Scientist: The target is a pentatricopeptide repeat-containing protein from Phaseolus angularis, and the binder is a nanobody. Both are numbered sequentially along the chains shown.
Target sequence, possibly one domain of the protein: MSNKQKIHLHCHSRPPSPDHDNVHNSVSQFRSMFHMRPLPSIYQFGQILGSLTRMKHYSTTTSLFKQMELKGIQSNLVILNIVIYCFWSLS
Starting nanobody, the first "best design so far": QVQLQESGGGLVQPGGSLRLSCSASGSISSILLMGWYRQALGKQRELVANILDSGRTIYIDSVKGRFTISRDNAKNMVYLQMNSLKPEDTAVYFCNALSDDEGGPYGFSHYWGQGTQVTVSS

Folding the sequences together gives this model.
């Protein structure tokens, strides 16, 4: 008597890509924050914009900042300088 | 850490010129941009000009053609040449730097000088 049940090894399809997954998650988090009530603090928005800038995702950062402005969320001077750096790094 | 020190402010007649200087010291290789902001009495601090580590310069519309930002890398100096000055340019001018510093707010550090007064008055 033999039990010949094969054990399927759990295979990950691929290791996570930290840069790609971090950007996608950061954008999703940022955009979901527009729907929160009360709105998150400017510090929470700035943390995501700063992280994307350090990862050199300049166009993503400027796009999210424009969306933040369209929603009427008031920025600060530190975020402004980060976004200026991103915008002019693209050109 | 970065330390900024301004000089060159003063009293000038309309149409006159001033040159502001900003000395940077410390961890200056991490600086991504430097520039000048100004704050008029009763107003919020506003951008005037920036110069990026790439050498690219940025100006607000009201100063284009009159103000020139430049730097001297050998001296670690940033300058603001202000020509054709108008009474509306009267403000305290602040040197500013953004540096790549993981310990700072949002992963960056933001440094200010003490400010230098520019007064344009007849």
């Amino acid at each position: 008597m033999s039990n010949k049940q094969k054990i399927h090894l759990h295979c990950h399809s691929r290791p996570p890509s930290p840069d790609h997954d971090n950007v996608h998650n950061s954008v999703s988090q940022f955009r979901s924050m527009f729907h929160m009530r009360p709105l998150p603090s400017i510090y929470q928005f700035g943390q995501i914009l700063g992280s994307l800038t350090r990862m050199k995702h300049y166009s993503t950062t400027t796009s999210l900042f424009k969306q933040m402005e369209l929603k009427g969320i008031q920025s600060n001077l530190v975020i402004l300088n980060i976004v200026i750096y991103c915008f002019w790094s693209l050109s | 850490q970065v330390q900024l020190q301004e000089s060159g402010g003063g009293l000038v007649q309309p149409g006159g010129s001033l040159r502001l200087s900003c000395s940077a010291s410390g961890s200056i290789s991490s600086i991504l941009l430097m520039g000048w902001y100004r704050q008029a009495l009763g107003k919020q601090r506003e951008l005037v000009a920036n110069i990026l580590d790439s050498g690219r310069t940025i100006y607000i519309d009201s100063v284009k053609g009159r103000f020139t930002i430049s730097r001297d890398n050998a001296k670690n100096m940033v300058y603001l040449q202000m020509n054709s000055l108008k009474p509306e340019d009267t403000a305290v001018y602040f040197c500013n730097a953004l540096s790549d510093d993981e310990g700072g707010p949002y992963g960056f550090s933001h440094y200010w000088g003490q400010g230098t007064q520019v007064t344009v008055s007849s």
Every structure and every verdict on binding below is computed; none of it was measured in a laboratory.

Scientist: Is the interaction with the target likely to be reinforced by glycine in place of Leu32, isoleucine in place of Arg56, arginine in place of Glu102 and glutamine in place of Tyr106, all together?

Colleague: No, it is predicted to be badly undermined, and the best design so far stays as it was. Before the edits, Leu32 lies against the target's Tyr85, Arg56 against Trp88, and Glu102 forms a salt bridge with Arg54. Tyr106 nestles among Tyr43, Gly46, Gln47, Val78, Ile79 and Ile82 and hydrogen-bonds to Asn76. The variant has no trustworthy modelled pose. Arginine at 102 would put like charges together near Arg54, which may contribute, but four edits came at once and none can be singled out.

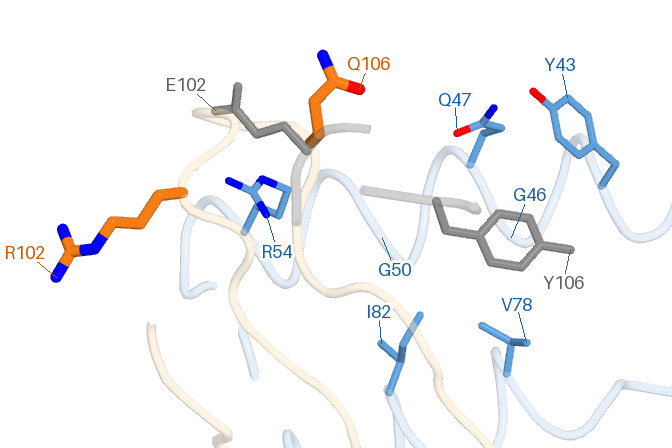
Glutamine in place of Tyr106 and arginine in place of Glu102, near target residues Tyr43, Gln47, Arg54 and Ile82; old side chains are gray, new ones orange and the target's residues blue. Throughout, dashed lines are the polar contacts of just the one model drawn; only those that persist from model to model count as bonds in the text.

Scientist: Should proline in place of Leu98, in the third CDR, be avoided?

Colleague: Yes, predicted binding drops, so leucine stays. Leu98 rests on the target's Asn81 and Ile82. With proline the model no longer places the binder reliably, so its new contacts can't be read. Proline is smaller and more rigid, and probably covers that patch less well.

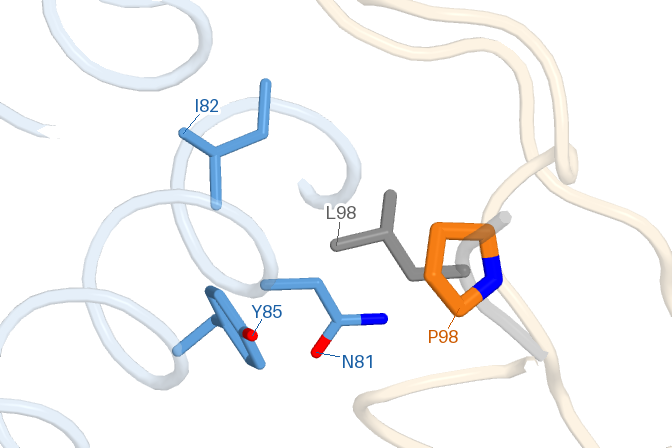
Proline in place of Leu98, with target residues Asn81, Ile82 and Tyr85.

Scientist: Should aspartate in place of Glu102 go into the affinity-maturation round?

Colleague: Optional; predicted binding seems unaffected, and glutamate is kept. Glu102 packs against the target's Arg54 and pairs with its charge. The shorter aspartate makes no lasting contact, and the binder's neighbouring Asp100 loses its own salt bridge to Arg54. The contacts don't explain why that costs nothing.

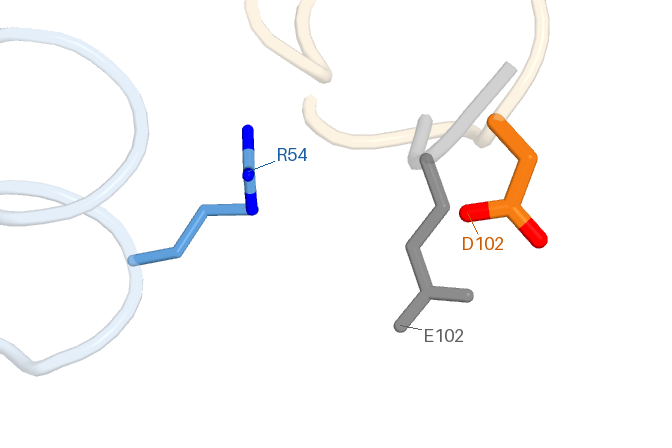
Aspartate in place of Glu102, beside the target's Arg54.

Scientist: What does serine in place of Leu33, in the first CDR, do to binding?

Colleague: It weakens it, by prediction, and the edit is dropped. Leu33 packs on the target's Tyr85; serine does not reach it in any stable way. The binder's Leu98 picks up Tyr85, but His110 lets go of Leu77. A small polar side chain is probably a poor substitute for leucine against an aromatic ring.

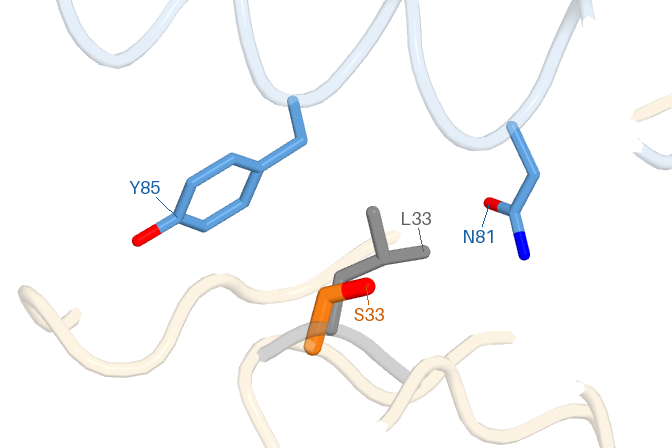
Serine in place of Leu33, with target residues Asn81 and Tyr85.

Scientist: Quick question: does phenylalanine in place of Leu52, in the second CDR, make the binder bind the target better?

Colleague: No, it is predicted to bind much worse, so leucine remains. Leu52 sits against the target's Tyr85 and Trp88. The phenylalanine variant yields no dependable pose, perhaps because the larger ring is hard to fit there.

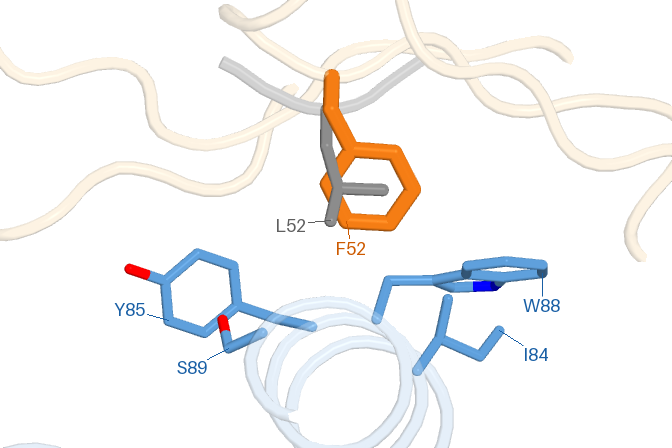
Phenylalanine in place of Leu52, with target residues Ile84, Tyr85, Trp88 and Ser89.

Scientist: Is the interaction likely to be reinforced by tryptophan in place of Asp100?

Colleague: No, it is predicted to be undermined, and aspartate stays. Asp100 holds the target's Arg54 through a salt bridge. Tryptophan instead packs on Thr53 and Arg54, while the binder's Glu102 stops packing on Arg54. Losing the charge pair may matter, but the Asp102 variant lost it too without penalty, so tryptophan's bulk could be as much to blame.

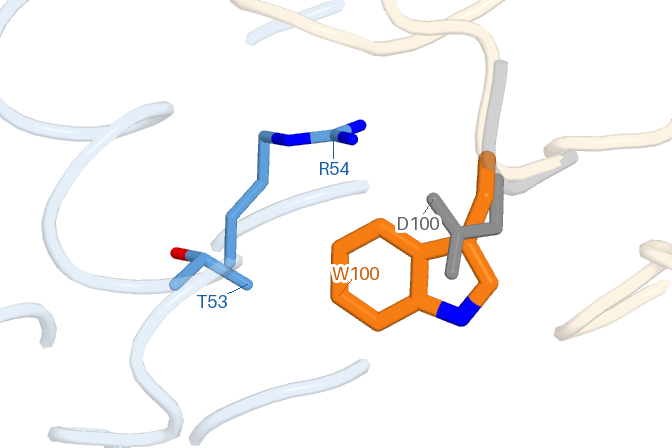
Tryptophan in place of Asp100, with target residues Thr53 and Arg54.

Scientist: Should glutamine in place of His110 be avoided?

Colleague: No, it boosts predicted binding, and this variant becomes the best design so far. His110 packs on the target's Leu77, Val78 and Asn81 and hydrogen-bonds to Asn81. Glutamine keeps the hydrogen bond but packs only on Val78. The gains lie elsewhere: the binder's Asp53 now packs on Tyr85, and the Arg56 side chain hydrogen-bonds to the backbone of Trp88. A polar side chain that still serves Asn81 seems to be enough here.

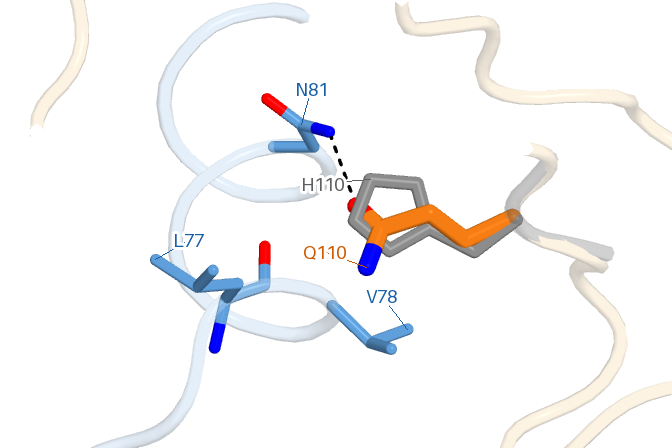
Glutamine in place of His110, with target residues Leu77, Val78 and Asn81.

Scientist: On that Gln110 design, should tryptophan in place of Arg56 go into the affinity-maturation round?

Colleague: No; it is predicted to undermine binding, so arginine stays. Arg56 packs on the target's Trp88 and hydrogen-bonds to that residue's backbone and to Ser91. Tryptophan packs on both residues but makes neither hydrogen bond. The binder's Arg45 gains Leu77, while Asp53 loses Tyr85. The missing polar contacts are a plausible reason.

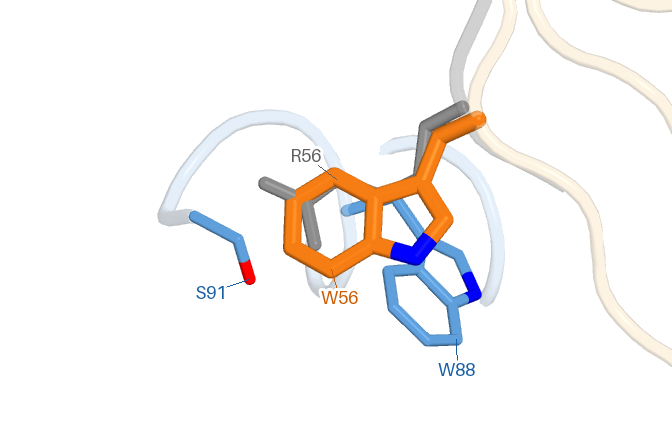
Tryptophan in place of Arg56, with target residues Trp88 and Ser91.

Scientist: What do glutamate in place of Leu32, serine in place of Asp53, phenylalanine in place of Tyr106 and valine in place of Phe108 do to binding as a set?

Colleague: They weaken it severely, by prediction, and all four are dropped. Leu32 and Asp53 both touch the target's Tyr85, Tyr106 hydrogen-bonds to Asn76, and Phe108 packs on Gly50, Thr53, Arg54 and Ile82. No reliable pose survives. Phenylalanine lacks the tyrosine hydroxyl and valine is smaller than phenylalanine, but the damage can't be divided among the edits.

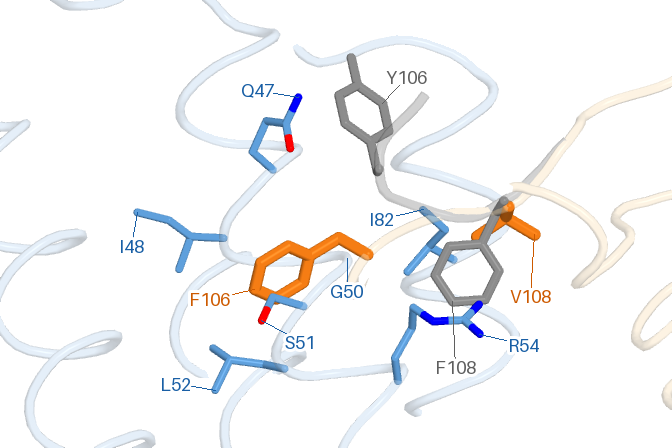
Phenylalanine in place of Tyr106 and valine in place of Phe108, near target residues Gln47, Gly50, Arg54 and Ile82.

Scientist: Quick question: do aspartate in place of Ser54, lysine in place of Arg56, phenylalanine in place of Leu98 and leucine in place of Pro105 together make the binder bind better?

Colleague: Yes, predicted binding goes up, and all four are carried forward. Lys56 keeps the packing on the target's Trp88 and the hydrogen bond to its backbone, but gives up Ser91. Phe98 covers Asn81 and Ile82 as leucine did. Leu105 newly packs on Tyr43 and Val78, where Pro105 touched nothing steadily; position 54 makes no steady contact either way. Elsewhere, the binder's Arg45 gains Leu77 and Asn50 gains Ile84, while Leu52 and Asp53 lose Tyr85. The added greasy contact at 105 may help, but the credit is shared.

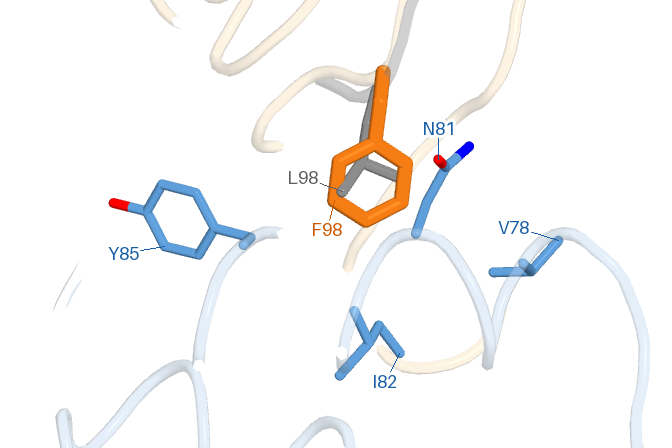
Phenylalanine in place of Leu98, with target residues Val78, Asn81, Ile82 and Tyr85.

Scientist: Is the interaction likely to be reinforced by tryptophan in place of Leu32, glycine in place of Leu52, histidine in place of Phe98 and tyrosine in place of Leu105?

Colleague: No, it is predicted to be heavily undermined, so none is kept. Leu32 sits on the target's Tyr85, Leu52 on Trp88, Phe98 on Asn81 and Ile82, and Leu105 on Tyr43 and Val78. The variant has no pose worth reading. Glycine removes a whole side chain, which may hurt, but the four edits can't be separated.

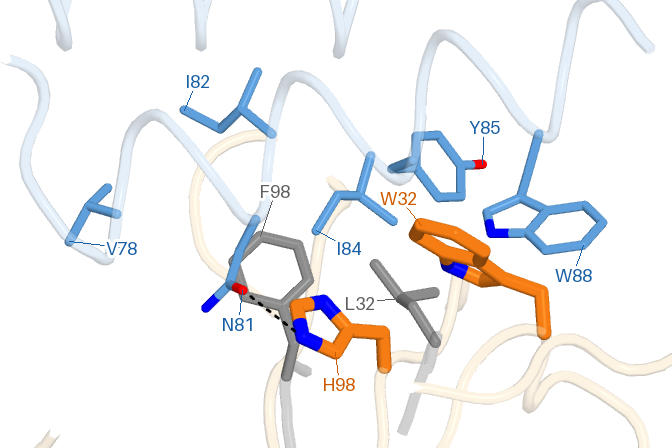
Histidine in place of Phe98 and tryptophan in place of Leu32, near target residues Asn81, Ile82, Tyr85 and Trp88.

Scientist: Should proline in place of Glu102 be avoided?

Colleague: Not necessarily; it is predicted to be neutral, and glutamate stays. In the best design so far Glu102 packs on the target's Arg54 without a salt bridge, and proline packs there too. A charge at this position is apparently not essential.

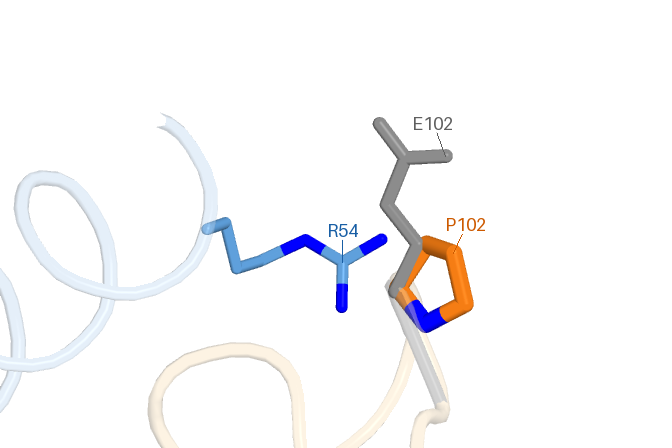
Proline in place of Glu102, beside the target's Arg54.

Scientist: Should isoleucine in place of Asp101 go into the affinity-maturation round?

Colleague: No; it seems to undermine binding in the predictions, and aspartate stays. Asp101 only grazes the target's Arg54, and isoleucine has no steady contact. Around it, the binder's Asp100 trades its salt bridge with Arg54 for a backbone hydrogen bond, Glu102 gains a salt bridge there, and Asn50 loses Ile84. Removing a negative charge close to Arg54 may be part of the cost.

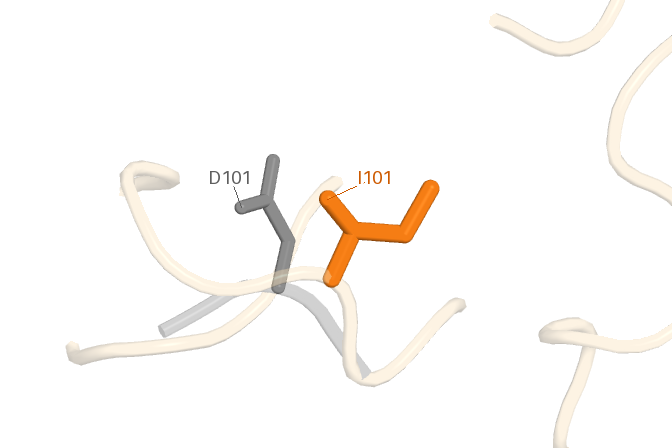
Isoleucine in place of Asp101, with no target residue close enough to be drawn.

Scientist: What do isoleucine in place of Asn50, tyrosine in place of Asp100, valine in place of Glu102 and arginine in place of Phe108 do to binding?

Colleague: Together they weaken it greatly, by prediction, and the best design so far is unchanged. Asn50 hydrogen-bonds to the target's Asn81 and packs on Ile84; Asp100, Glu102 and Phe108 all meet Arg54. No credible pose remains. The set strips two negative charges from around Arg54 and adds a positive one, a likely handicap, though no single edit can be blamed.

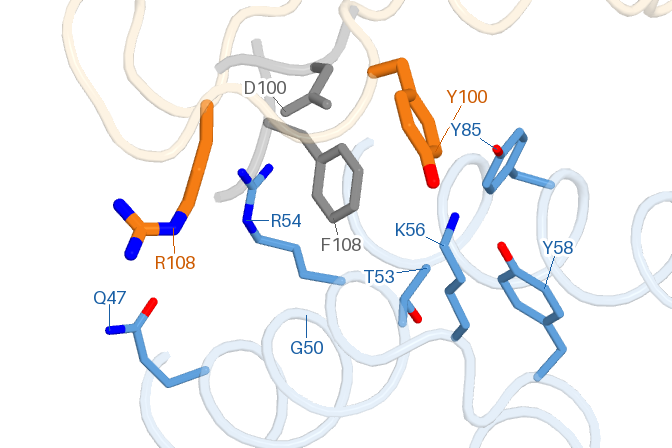
Arginine in place of Phe108 and tyrosine in place of Asp100, near target residues Gln47, Gly50, Thr53 and Arg54.

Scientist: Quick question: do glycine in place of Asn50, valine in place of Ile58, glutamate in place of Gly107 and leucine in place of Phe108 make the binder bind better?

Colleague: No, it is predicted to bind far worse, and all four are dropped. Asn50 serves the target's Asn81 and Ile84, Ile58 packs on Trp88, the backbone of Gly107 hydrogen-bonds to Arg54, and Phe108 fills the space by Gly50, Thr53, Arg54 and Ile82. The variant's pose is too uncertain to interpret. Three of the edits shrink a side chain that touches the target, which may add up.

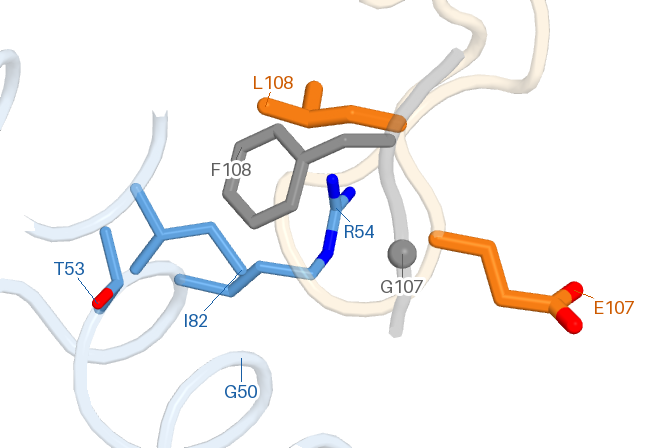
Leucine in place of Phe108 and glutamate in place of Gly107, near target residues Gly50, Thr53, Arg54 and Ile82.

Scientist: Aspartate in place of Glu102 again, now on the improved background: is the interaction likely to be reinforced?

Colleague: No, this time it is predicted to be undermined, and glutamate stays. Glu102 packs on the target's Arg54; aspartate forms a salt bridge with it instead. That looks like a fair exchange, so the contacts don't explain the drop, nor why the same edit was neutral on the starting design.

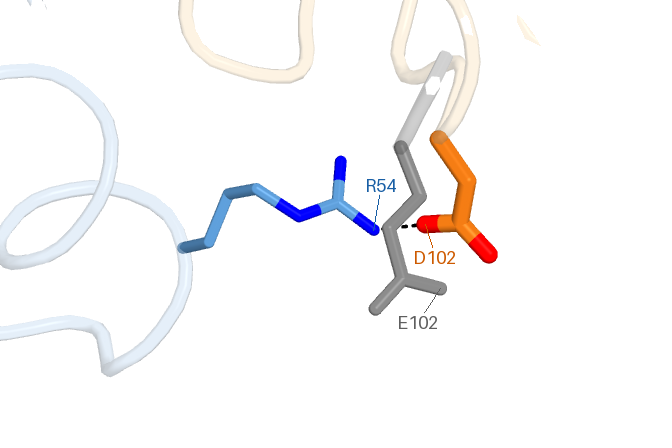
Aspartate in place of Glu102 on the later design, beside the target's Arg54.

Scientist: Should valine in place of Phe98 be avoided?

Colleague: Yes, predicted binding drops sharply, and phenylalanine stays. Phe98 packs on the target's Asn81 and Ile82; valine reaches only Asn81. The binder's Glu102 gains a salt bridge with Arg54 and Gln110 gains packing on Asn81, yet neither makes up for it. Valine is probably too small to cover this patch.

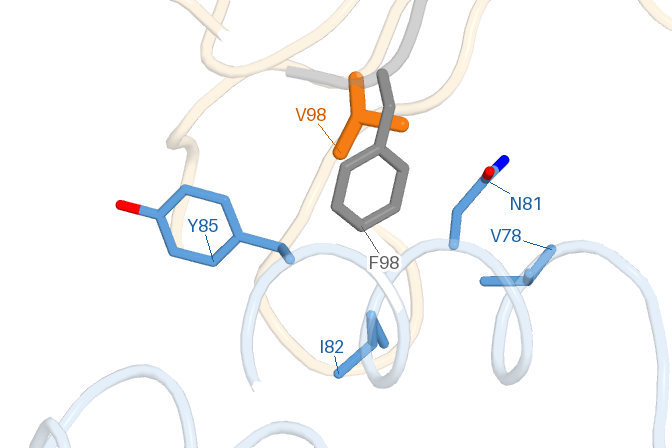
Valine in place of Phe98, with target residues Val78, Asn81, Ile82 and Tyr85.

Scientist: Should asparagine in place of Leu52 go into the affinity-maturation round?

Colleague: Yes; it seems to boost predicted binding, and this variant becomes the best design so far. Asparagine packs on the target's Trp88 just as leucine did. The differences are around it: the binder's Leu33 now also packs on Asn81 and Ile84, and Leu47 reaches Leu80. Asparagine is compact and polar, which may suit this spot, but the visible gains are indirect.

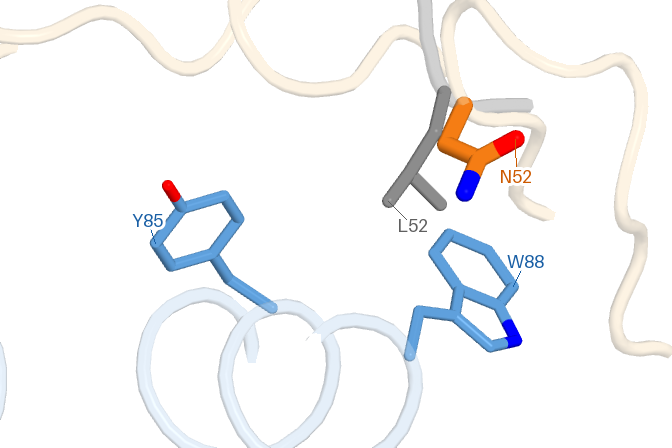
Asparagine in place of Leu52, with target residues Tyr85 and Trp88.

Scientist: Which design is the overall best, and what does it carry?

Colleague: This latest one, predicted to be far better than the start. It carries Asn52, Asp54, Lys56, Phe98, Leu105 and Gln110.
Final nanobody: QVQLQESGGGLVQPGGSLRLSCSASGSISSILLMGWYRQALGKQRELVANINDDGKTIYIDSVKGRFTISRDNAKNMVYLQMNSLKPEDTAVYFCNAFSDDEGGLYGFSQYWGQGTQVTVSS

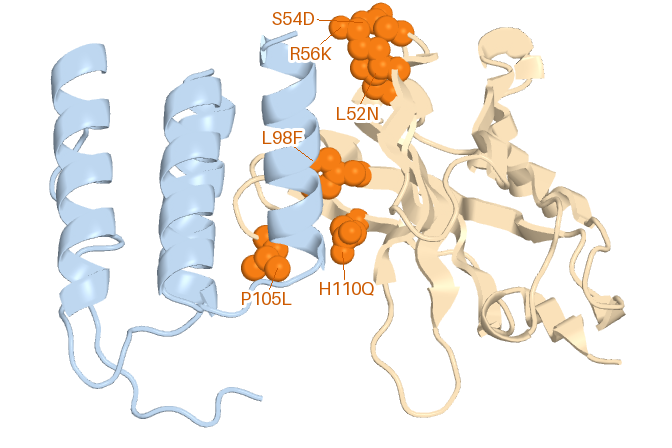
The whole final complex, with the target in pale blue, the binder in pale orange and the side chains that differ from the start as orange spheres.

Scientist: So what does this target want from a binder?

Colleague: The predictions favor a greasy centre with polar contacts around it. Position 98 needs bulk over the target's Asn81 and Ile82: phenylalanine serves well, while valine and proline each fail alone. Leu33 should stay greasy against Tyr85. Tyr106 and Phe108 make the broadest contacts and look worth keeping, as does Leu32, though they were only changed in groups. Leucine at 105 adds contact with Tyr43 and Val78, its own share unproven.

Near Trp88, position 52 favors compact asparagine over bulky phenylalanine, and position 56 a long, basic side chain over tryptophan. At 110, glutamine beats histidine while keeping the hydrogen bond to Asn81.

Around the target's Arg54, keep aspartate at 100 and 101. Position 102 is more forgiving: proline is neutral, and aspartate is neutral or worse depending on the background. Avoid adding positive charge beside Arg54; both variants that did so fared badly, though always alongside other edits.